Researcher: The target is the XisI protein from an Anaerolineae bacterium.

Target sequence: MNDTPQLIHIVQYEVDDYAKGTTFGGITYPISDAERQTYSVIIVPDVPRKYKAGVVVVARVLNDKVIIDEDITDRPLWEELVRAGIPREQIILAYAGEKAPEPPES

Starting antibody Fv: VH: QVQLQQSGPGLVKPSGTLSLTCAVSGALIDFSYLWSWVRQSPGRGLEWIGGIRLFGGAKYSPSLKSRVTMSVDQPKNQFSLHLTSVTAADTAVYYCARVYYFDYYWGQGTLVTVSS VL: DIQLTQSPSSLSVSVGDRVTITCRASQAIYSALAWYQQKPGKAPKLLLYAIDNLQSGVPSRFSGSGSGTDFTLTISSLQPEDFATYYCQHYETPYFFGGGTKVEIK

Co-folded model of the target and the binder:
């Protein structure tokens, strides 16, 4: 079982991997909030600007769990996290309907 | 309000190509959804054919992969299905759908009959 | 790739009966399993997602259970509007459906 600092490092590394490719019609960016342990990749569509920018993947580290809130890819982030050494039982697929823990108040 | 309107011929000859189009109104085809095709043969179940994601390419059912292609026509806000080398086994009601994980928004369905 | 096998293929039952439908996966499914109800001439309607989460507006007589490769849809007391065909689906690529279970009046 990975401790929290190692867990954060693995999650950020694996999430950022979703921003390294070019996609047809848009540019992907890694966006993170290290204070809230939230790691994401967004896509910004090319011009003309008629399509919304949006989320490709979003993962959070809360307690000793990884919560994946969004994954629209066909290369599931949870599989990459398991390959990187995070046990599946530490991963919560919120996008799939698994129950995520509530964040601490304040 | 989003609407999915299907079009395409309801009769296809054996060895021909089945071609269907799904016109999307009320919203743009965007990358957040999997723009999908599902078929249902008479007396048989639902079969996922494949789906296409804007900016993410297409994925197809392994059993149909060699005969199927999907595409998005962004200017027309349409997505399409092409299934080649059809046989009587491909006779089915074909649905387009906008899919968000487990949440489907269905087109009206098109019965396509493969017959001489 | 995860294939799904439903059983039975059909059931002949009476109003008030407890109905149990099974869905067996060729490989383990952690959470991404849904159940749909389809009536003739209509598009499928979502009943349950993530194995056992009841969709809003679906009556509480419907429930889901299972883990690993074995999953179950249960109707605790069948109502007249429940005569329909039921499908399970694994909602990860490739998004395979089970073969369906037709629930018919006895």

Modeller: Every structure and every effect on binding here is a computer prediction, not a measurement.

Researcher: Numbering each chain sequentially, what does light E92V in CDR-L3 do?

Modeller: Computed binding goes down. Light Glu92 hydrogen-bonds to the target's Trp78, whereas valine keeps no steady contact. A carboxylate can accept a bond from the indole NH and a hydrocarbon side chain cannot, which probably explains the loss. The starting design remains the current lead.

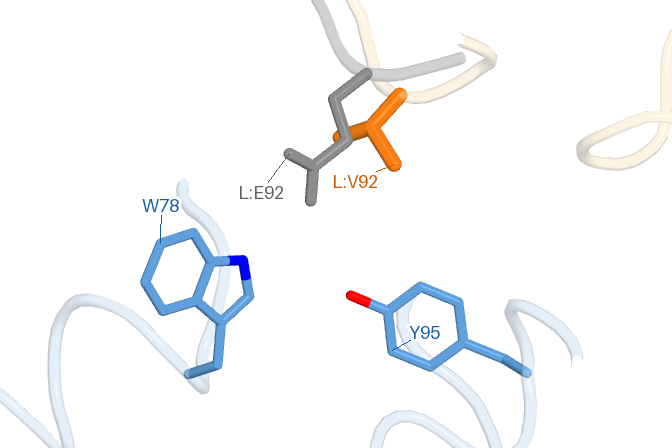
Light E92V near the target's Trp78 and Tyr95, with the old side chain in gray, the new one in orange and target residues in blue. Throughout, dashed lines are the polar contacts of just the one model drawn; the text goes by what most predictions agree on, which may be fewer bonds.

Researcher: What about heavy Y101G with heavy F102Y, both in CDR-H3?

Modeller: Predicted affinity falls. Heavy Tyr101 hydrogen-bonds to the target's Glu70 and the backbone of Asp71, and lies against both residues and Tyr95. Glycine gives all that up. Heavy position 102 only grazes the target with either ring, so losing Tyr101 is the likelier cause, though the substitutions come together.

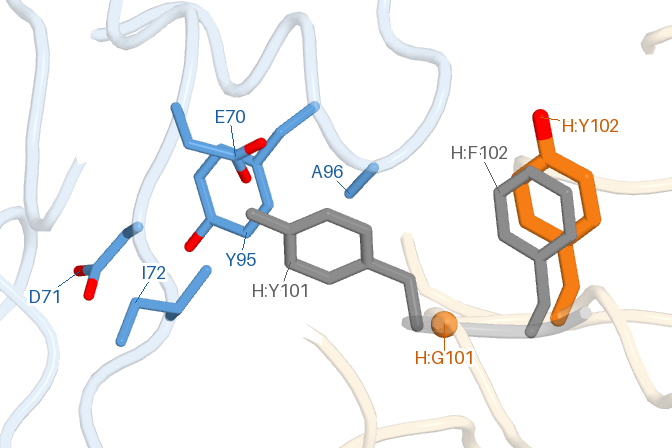
Heavy Y101G and F102Y beside the target's Glu70, Asp71, Tyr95 and Ala96.

Researcher: And heavy L28N in CDR-H1 with heavy R53I in CDR-H2?

Modeller: This variant is expected to be a weaker binder. Heavy Leu28 rests against the target's Lys50 and Tyr51; asparagine adds a hydrogen bond to the Lys50 backbone but leaves Tyr51. Heavy Arg53 lies along the target's Ile72 and bonds to its backbone, while isoleucine hardly reaches it. Either substitution could contribute.

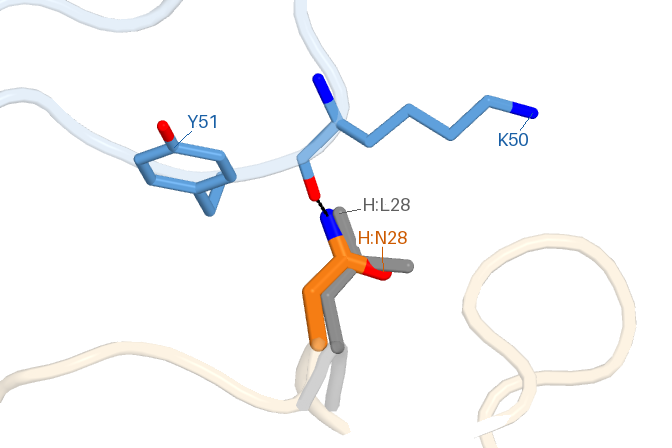
Heavy L28N with the target's Lys50 and Tyr51.

Researcher: Suppose heavy R53F is paired with heavy Y100N in CDR-H3.

Modeller: Computed binding goes down sharply. No reliable bound arrangement emerges, so I can't describe new contacts. Phenylalanine lacks the donor groups with which heavy Arg53 holds the target's Ile72 backbone, and asparagine is much shorter than heavy Tyr100, which bonds to the target's Glu70. Disturbing both together may leave this stretch poorly anchored.

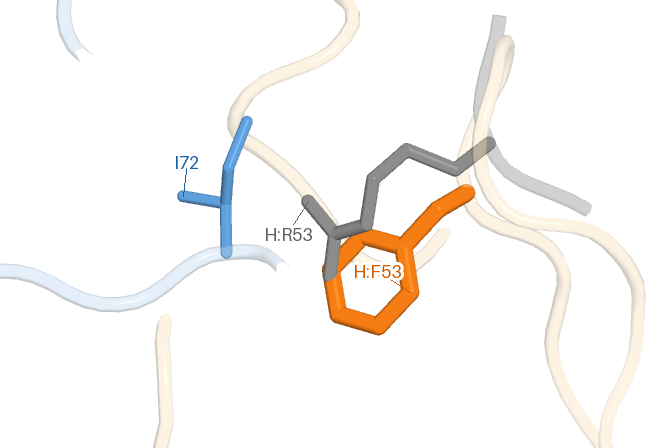
Heavy R53F by the target's Ile72.

Researcher: What does heavy R53V do alone?

Modeller: Predicted affinity falls. Valine only brushes the target's Ile72, the backbone hydrogen bond disappears, and heavy Tyr101 loses its packing against the target's Asp71. This isolates heavy position 53. Arginine seems to suit it by combining a long stem for packing with a hydrogen-bonding tip, a combination that valine, isoleucine and phenylalanine all lack.

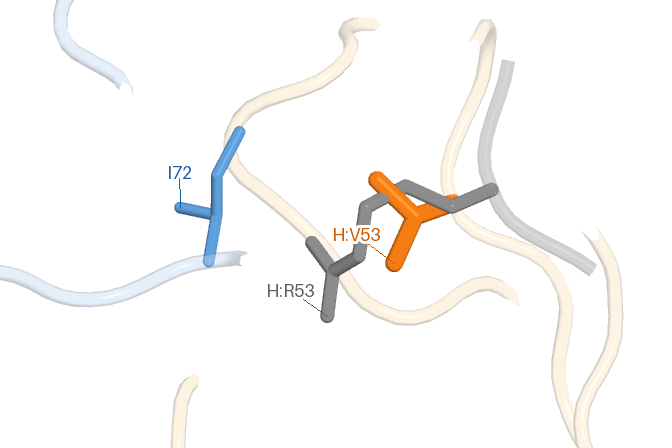
Heavy R53V next to the target's Ile72.

Researcher: How does heavy L28M fare?

Modeller: Computed binding is essentially unchanged. Methionine covers the target's Lys50 and Tyr51 as leucine does, and heavy Gln74, in the framework, also settles against Tyr51. One flexible, nonpolar side chain apparently substitutes for another here. The current lead keeps leucine.

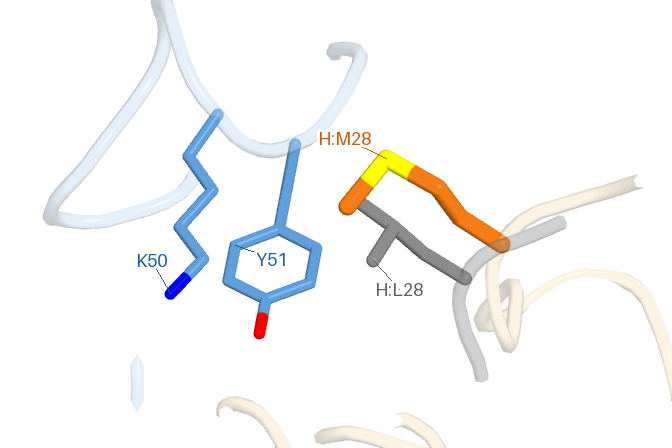
Heavy L28M alongside the target's Lys50 and Tyr51.

Researcher: Take heavy F31E in CDR-H1 with light N53H in CDR-L2.

Modeller: The pair is expected to make a weaker binder. Heavy Phe31 sits on a nonpolar patch formed by the target's Ile43, Gly54, Val55 and Ile72. Glutamate retains only Ile72 and brings a charge to a surface ill suited to it. Light His53 preserves asparagine's hydrogen bond to the target's Gly97 backbone, so I suspect the heavy substitution.

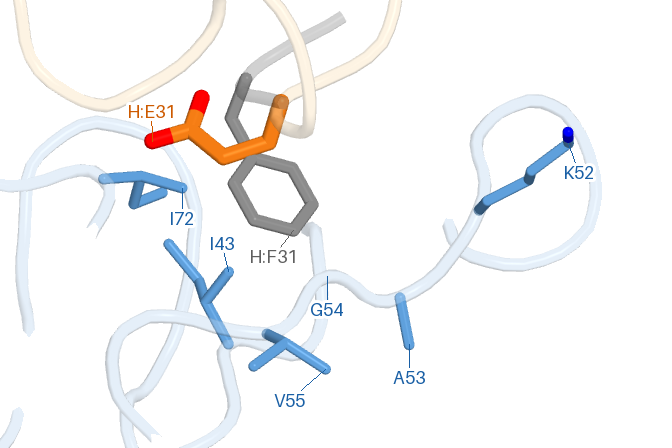
Heavy F31E among the target's Ile43, Gly54, Val55 and Ile72.

Researcher: What happens with heavy Y101W and light A50G in CDR-L2?

Modeller: Predicted affinity falls steeply. Heavy Trp101 still meets the target's Asp71 and Tyr95, but loses tyrosine's hydrogen bonds to Glu70 and the Asp71 backbone, suggesting that a ring alone is not enough. Light Gly50 lacks the methyl group that rests on the target's Gly97 and only skims Ala96. I can't divide the effect between them.

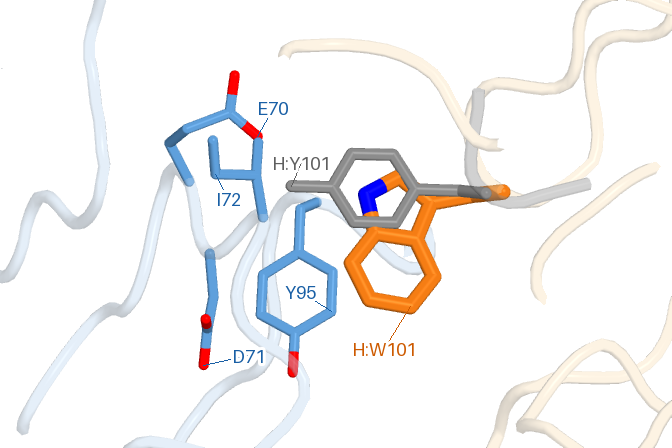
Heavy Y101W with the target's Glu70, Asp71 and Tyr95.

Researcher: And heavy F55L in CDR-H2 together with heavy Y101N?

Modeller: Computed binding goes down. Heavy Phe55 spans the target's Phe24, Gly25, Ile43 and Pro45, of which leucine keeps just Ile43. Heavy Asn101 touches the target's Tyr95 and bonds to its backbone, but abandons Glu70 and Asp71. Heavy Leu28 and Gln74 also lose their hold on the target's loop at Lys50 and Tyr51. With losses so scattered, neither substitution can be singled out.

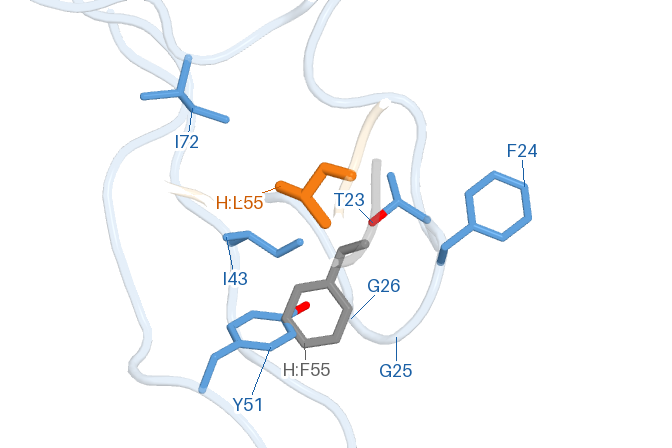
Heavy F55L near the target's Phe24, Gly25 and Ile43.

Researcher: What about heavy L54P in CDR-H2 with light A32L in CDR-L1?

Modeller: Predicted affinity rises. Light Ala32 has no lasting contact, while the longer leucine reaches the target's Leu93, a natural nonpolar partner. Heavy Pro54 stays against the target's Tyr51, as leucine does, and may stiffen its own loop. Nearby, heavy Phe55 gains Tyr51, heavy Gln74 trades its Tyr51 hydrogen bond for packing against Lys50 and Tyr51, and heavy Leu28 lets go of both. The credit belongs to the pair, and this variant becomes the current lead.

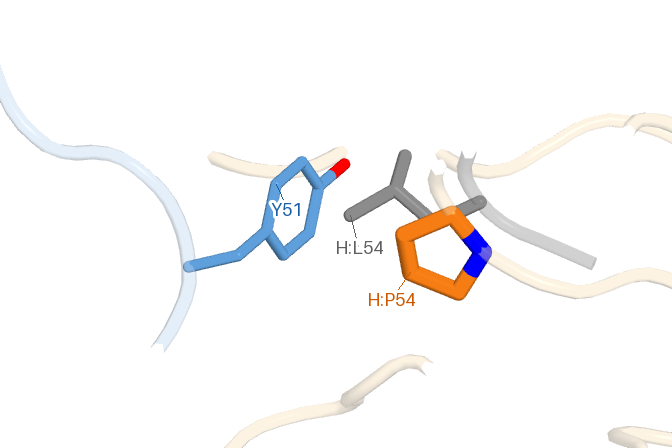
Heavy L54P beside the target's Tyr51.

Researcher: On that background, what does light A50L do?

Modeller: It is expected to be a much weaker binder. Leucine touches the target's Ala96 and Glu98 as well as Gly97, but its neighbours pay for that. Light Ser31 loses packing with Glu98, light Tyr49 leaves Gly97, and light Asn53 loses its bond to the Gly97 backbone. The extra bulk probably pushes apart surfaces that fit closely around alanine.

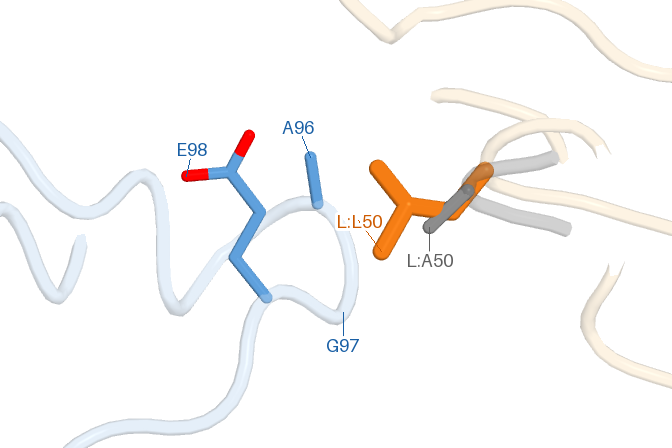
Light A50L against the target's Ala96, Gly97 and Glu98.

Researcher: And heavy S32P in CDR-H1?

Modeller: Computed binding goes up. Serine only brushes the target's Ile72, and proline is similarly marginal against Lys52 and Ile72. The gains lie elsewhere: heavy Asp30 now meets the target's Tyr51 and bonds to the Lys52 backbone, while heavy Phe55 forms a backbone-to-backbone hydrogen bond with the target's Phe24. Proline restricts the main chain, so it may hold the loop in a favorable shape. It joins the current lead.

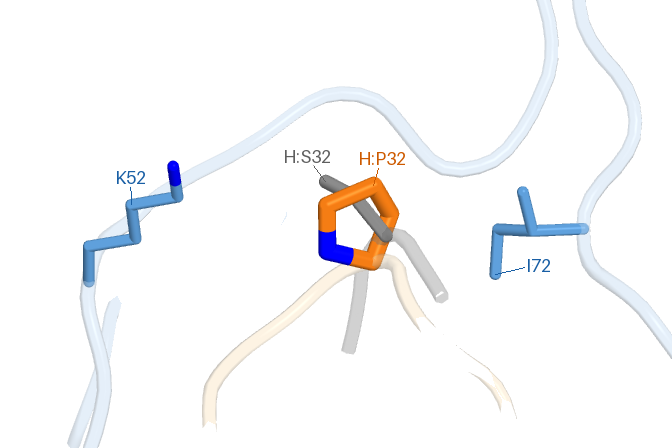
Heavy S32P near the target's Lys52 and Ile72.

Researcher: Then what about heavy P32L with light Y91T in CDR-L3?

Modeller: Predicted affinity falls a long way. Heavy Leu32 makes only glancing contact with the target's Val55 and Ile72, and heavy Asp30 loses Tyr51 and Lys52, consistent with proline shaping that loop. Light Tyr91 lies against the target's Ala96 and bonds to its backbone, whereas the shorter threonine makes no steady contact. Both losses may matter, and new contacts elsewhere don't compensate.

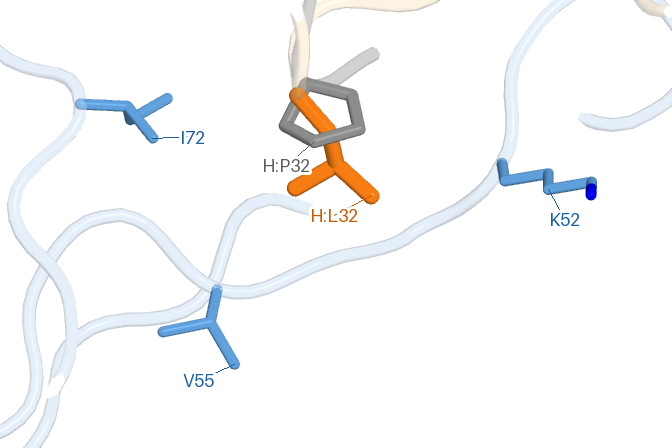
Heavy P32L with the target's Lys52, Val55 and Ile72.

Researcher: How does heavy F55L fare with light Y49R in the framework?

Modeller: Predicted affinity holds about level. In this background heavy Leu55 keeps the backbone bond to the target's Phe24 and contacts with Gly25, Ile43, Pro45 and Tyr51, losing only Gly26. Light Arg49 is looser against the target's Gly97 than tyrosine. Neither ring seems essential here, which hints that heavy Y101N mattered more in the earlier pairing with F55L, though the background differs. Neither substitution is kept.

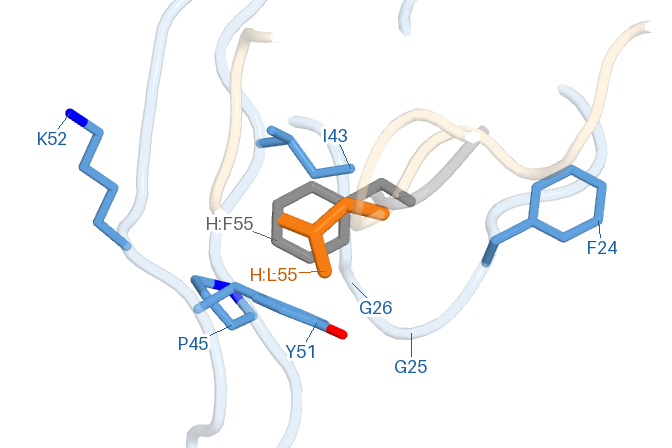
Heavy F55L among the target's Phe24, Gly25, Ile43, Pro45 and Tyr51.

Researcher: And light Y49I with light N53H?

Modeller: Computed binding stays about the same. Light Ile49 just skims the target's Ala96 and Gly97, again suggesting that tyrosine's contact with Gly97 counts for little. Light His53 can donate a hydrogen bond as asparagine does, and keeps the one to the Gly97 backbone. That tolerance also points toward heavy F31E as the cause of the earlier drop. The current lead is unchanged.

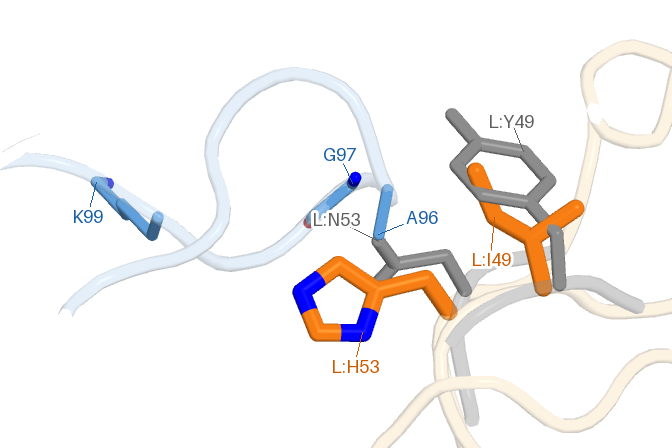
Light Y49I and N53H by the target's Ala96, Gly97 and Lys99.

Researcher: What does light S31Y in CDR-L1 do?

Modeller: Computed binding goes down markedly. Light Ser31 both touches the target's Glu98 and hydrogen-bonds to it; tyrosine keeps the contact without the bond. Its hydroxyl sits much farther from the backbone, probably too far out for that carboxylate. The ring may also be awkward to accommodate, though the contacts don't establish that.

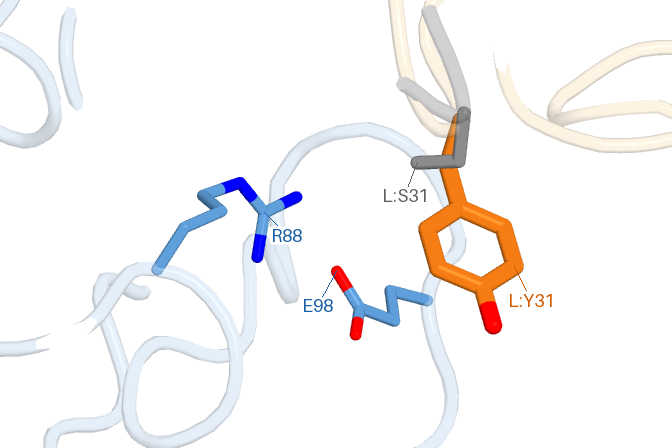
Light S31Y near the target's Arg88 and Glu98.

Researcher: What about heavy G56F in CDR-H2 with light T93Y in CDR-L3?

Modeller: This variant is expected to be a stronger binder. Heavy Gly56 scarcely meets the target's Phe24, whereas phenylalanine reaches Thr23, Ile43, Val56 and Ile72, extending coverage of the nonpolar surface used by heavy Phe31. Heavy Phe55 also gains the target's Lys52. Light Tyr93 gives up threonine's hydrogen bond to the target's Asp74 and has no steady contact. The new heavy-chain ring is the plausible source of the gain, although it isn't isolated. Both substitutions enter the current lead.

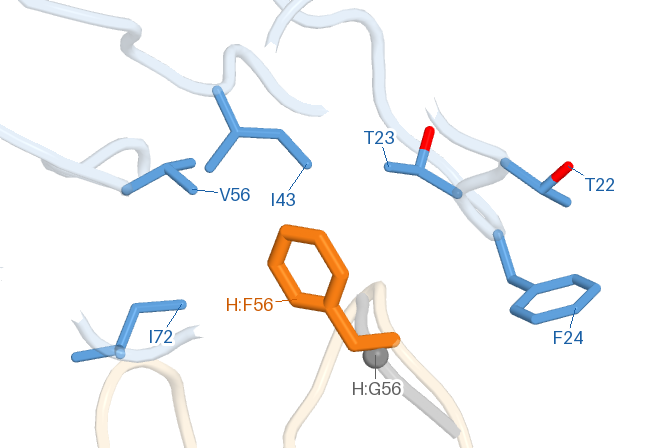
Heavy G56F with the target's Thr23, Ile43, Val56 and Ile72.

Researcher: Which design comes out best overall?

Modeller: That last variant, which carries heavy S32P, L54P and G56F with light A32L and T93Y. It is expected to be a much stronger binder than the starting design, and its interface is modelled with confidence.

Final sequence: VH: QVQLQQSGPGLVKPSGTLSLTCAVSGALIDFPYLWSWVRQSPGRGLEWIGGIRPFFGAKYSPSLKSRVTMSVDQPKNQFSLHLTSVTAADTAVYYCARVYYFDYYWGQGTLVTVSS VL: DIQLTQSPSSLSVSVGDRVTITCRASQAIYSLLAWYQQKPGKAPKLLLYAIDNLQSGVPSRFSGSGSGTDFTLTISSLQPEDFATYYCQHYEYPYFFGGGTKVEIK

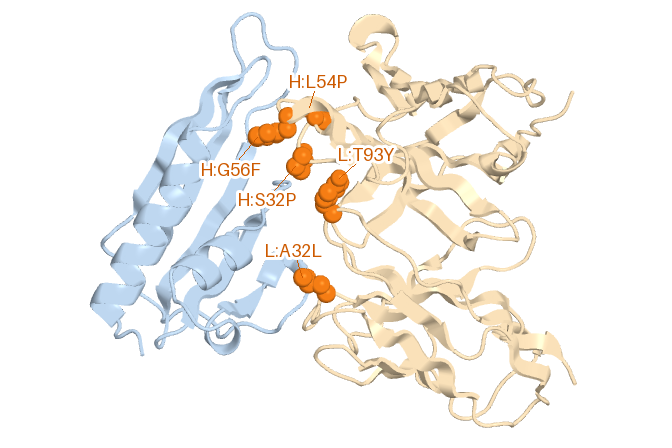
The whole final complex, with the target in pale blue, the binder in pale orange and side chains that differ from the start as orange spheres.

Researcher: So what does this target want from a binder?

Modeller: The predictions favor nonpolar coverage around the target's Ile43 and Ile72, supplied by heavy Phe31, Phe55 and Phe56, with leucine apparently tolerated at heavy 55. They favor proline at heavy 32, probably for loop shape, and heavy Pro54 together with light Leu32, which reaches the target's Leu93.

They also favor side chains of the right length for particular hydrogen bonds. Heavy Arg53 holds the target's Ile72 backbone, heavy Tyr100 and Tyr101 meet its Glu70, and Tyr101 also holds its Asp71 backbone. On the light chain, Ser31 pairs with the target's Glu98, Tyr91 with its Ala96 backbone and Glu92 with its Trp78. Light 50 seems best left as alanine, while heavy 28 and light 49 and 53 appear more forgiving.

The predictions argue against bulk at light 31 or 50, nonpolar replacements for heavy Arg53 or light Glu92 and, less directly, charge at heavy 31 or losing the tyrosines at heavy 101 and light 91. Larger side chains look useful where they reach uncovered nonpolar surface, and costly where they displace an existing hydrogen bond.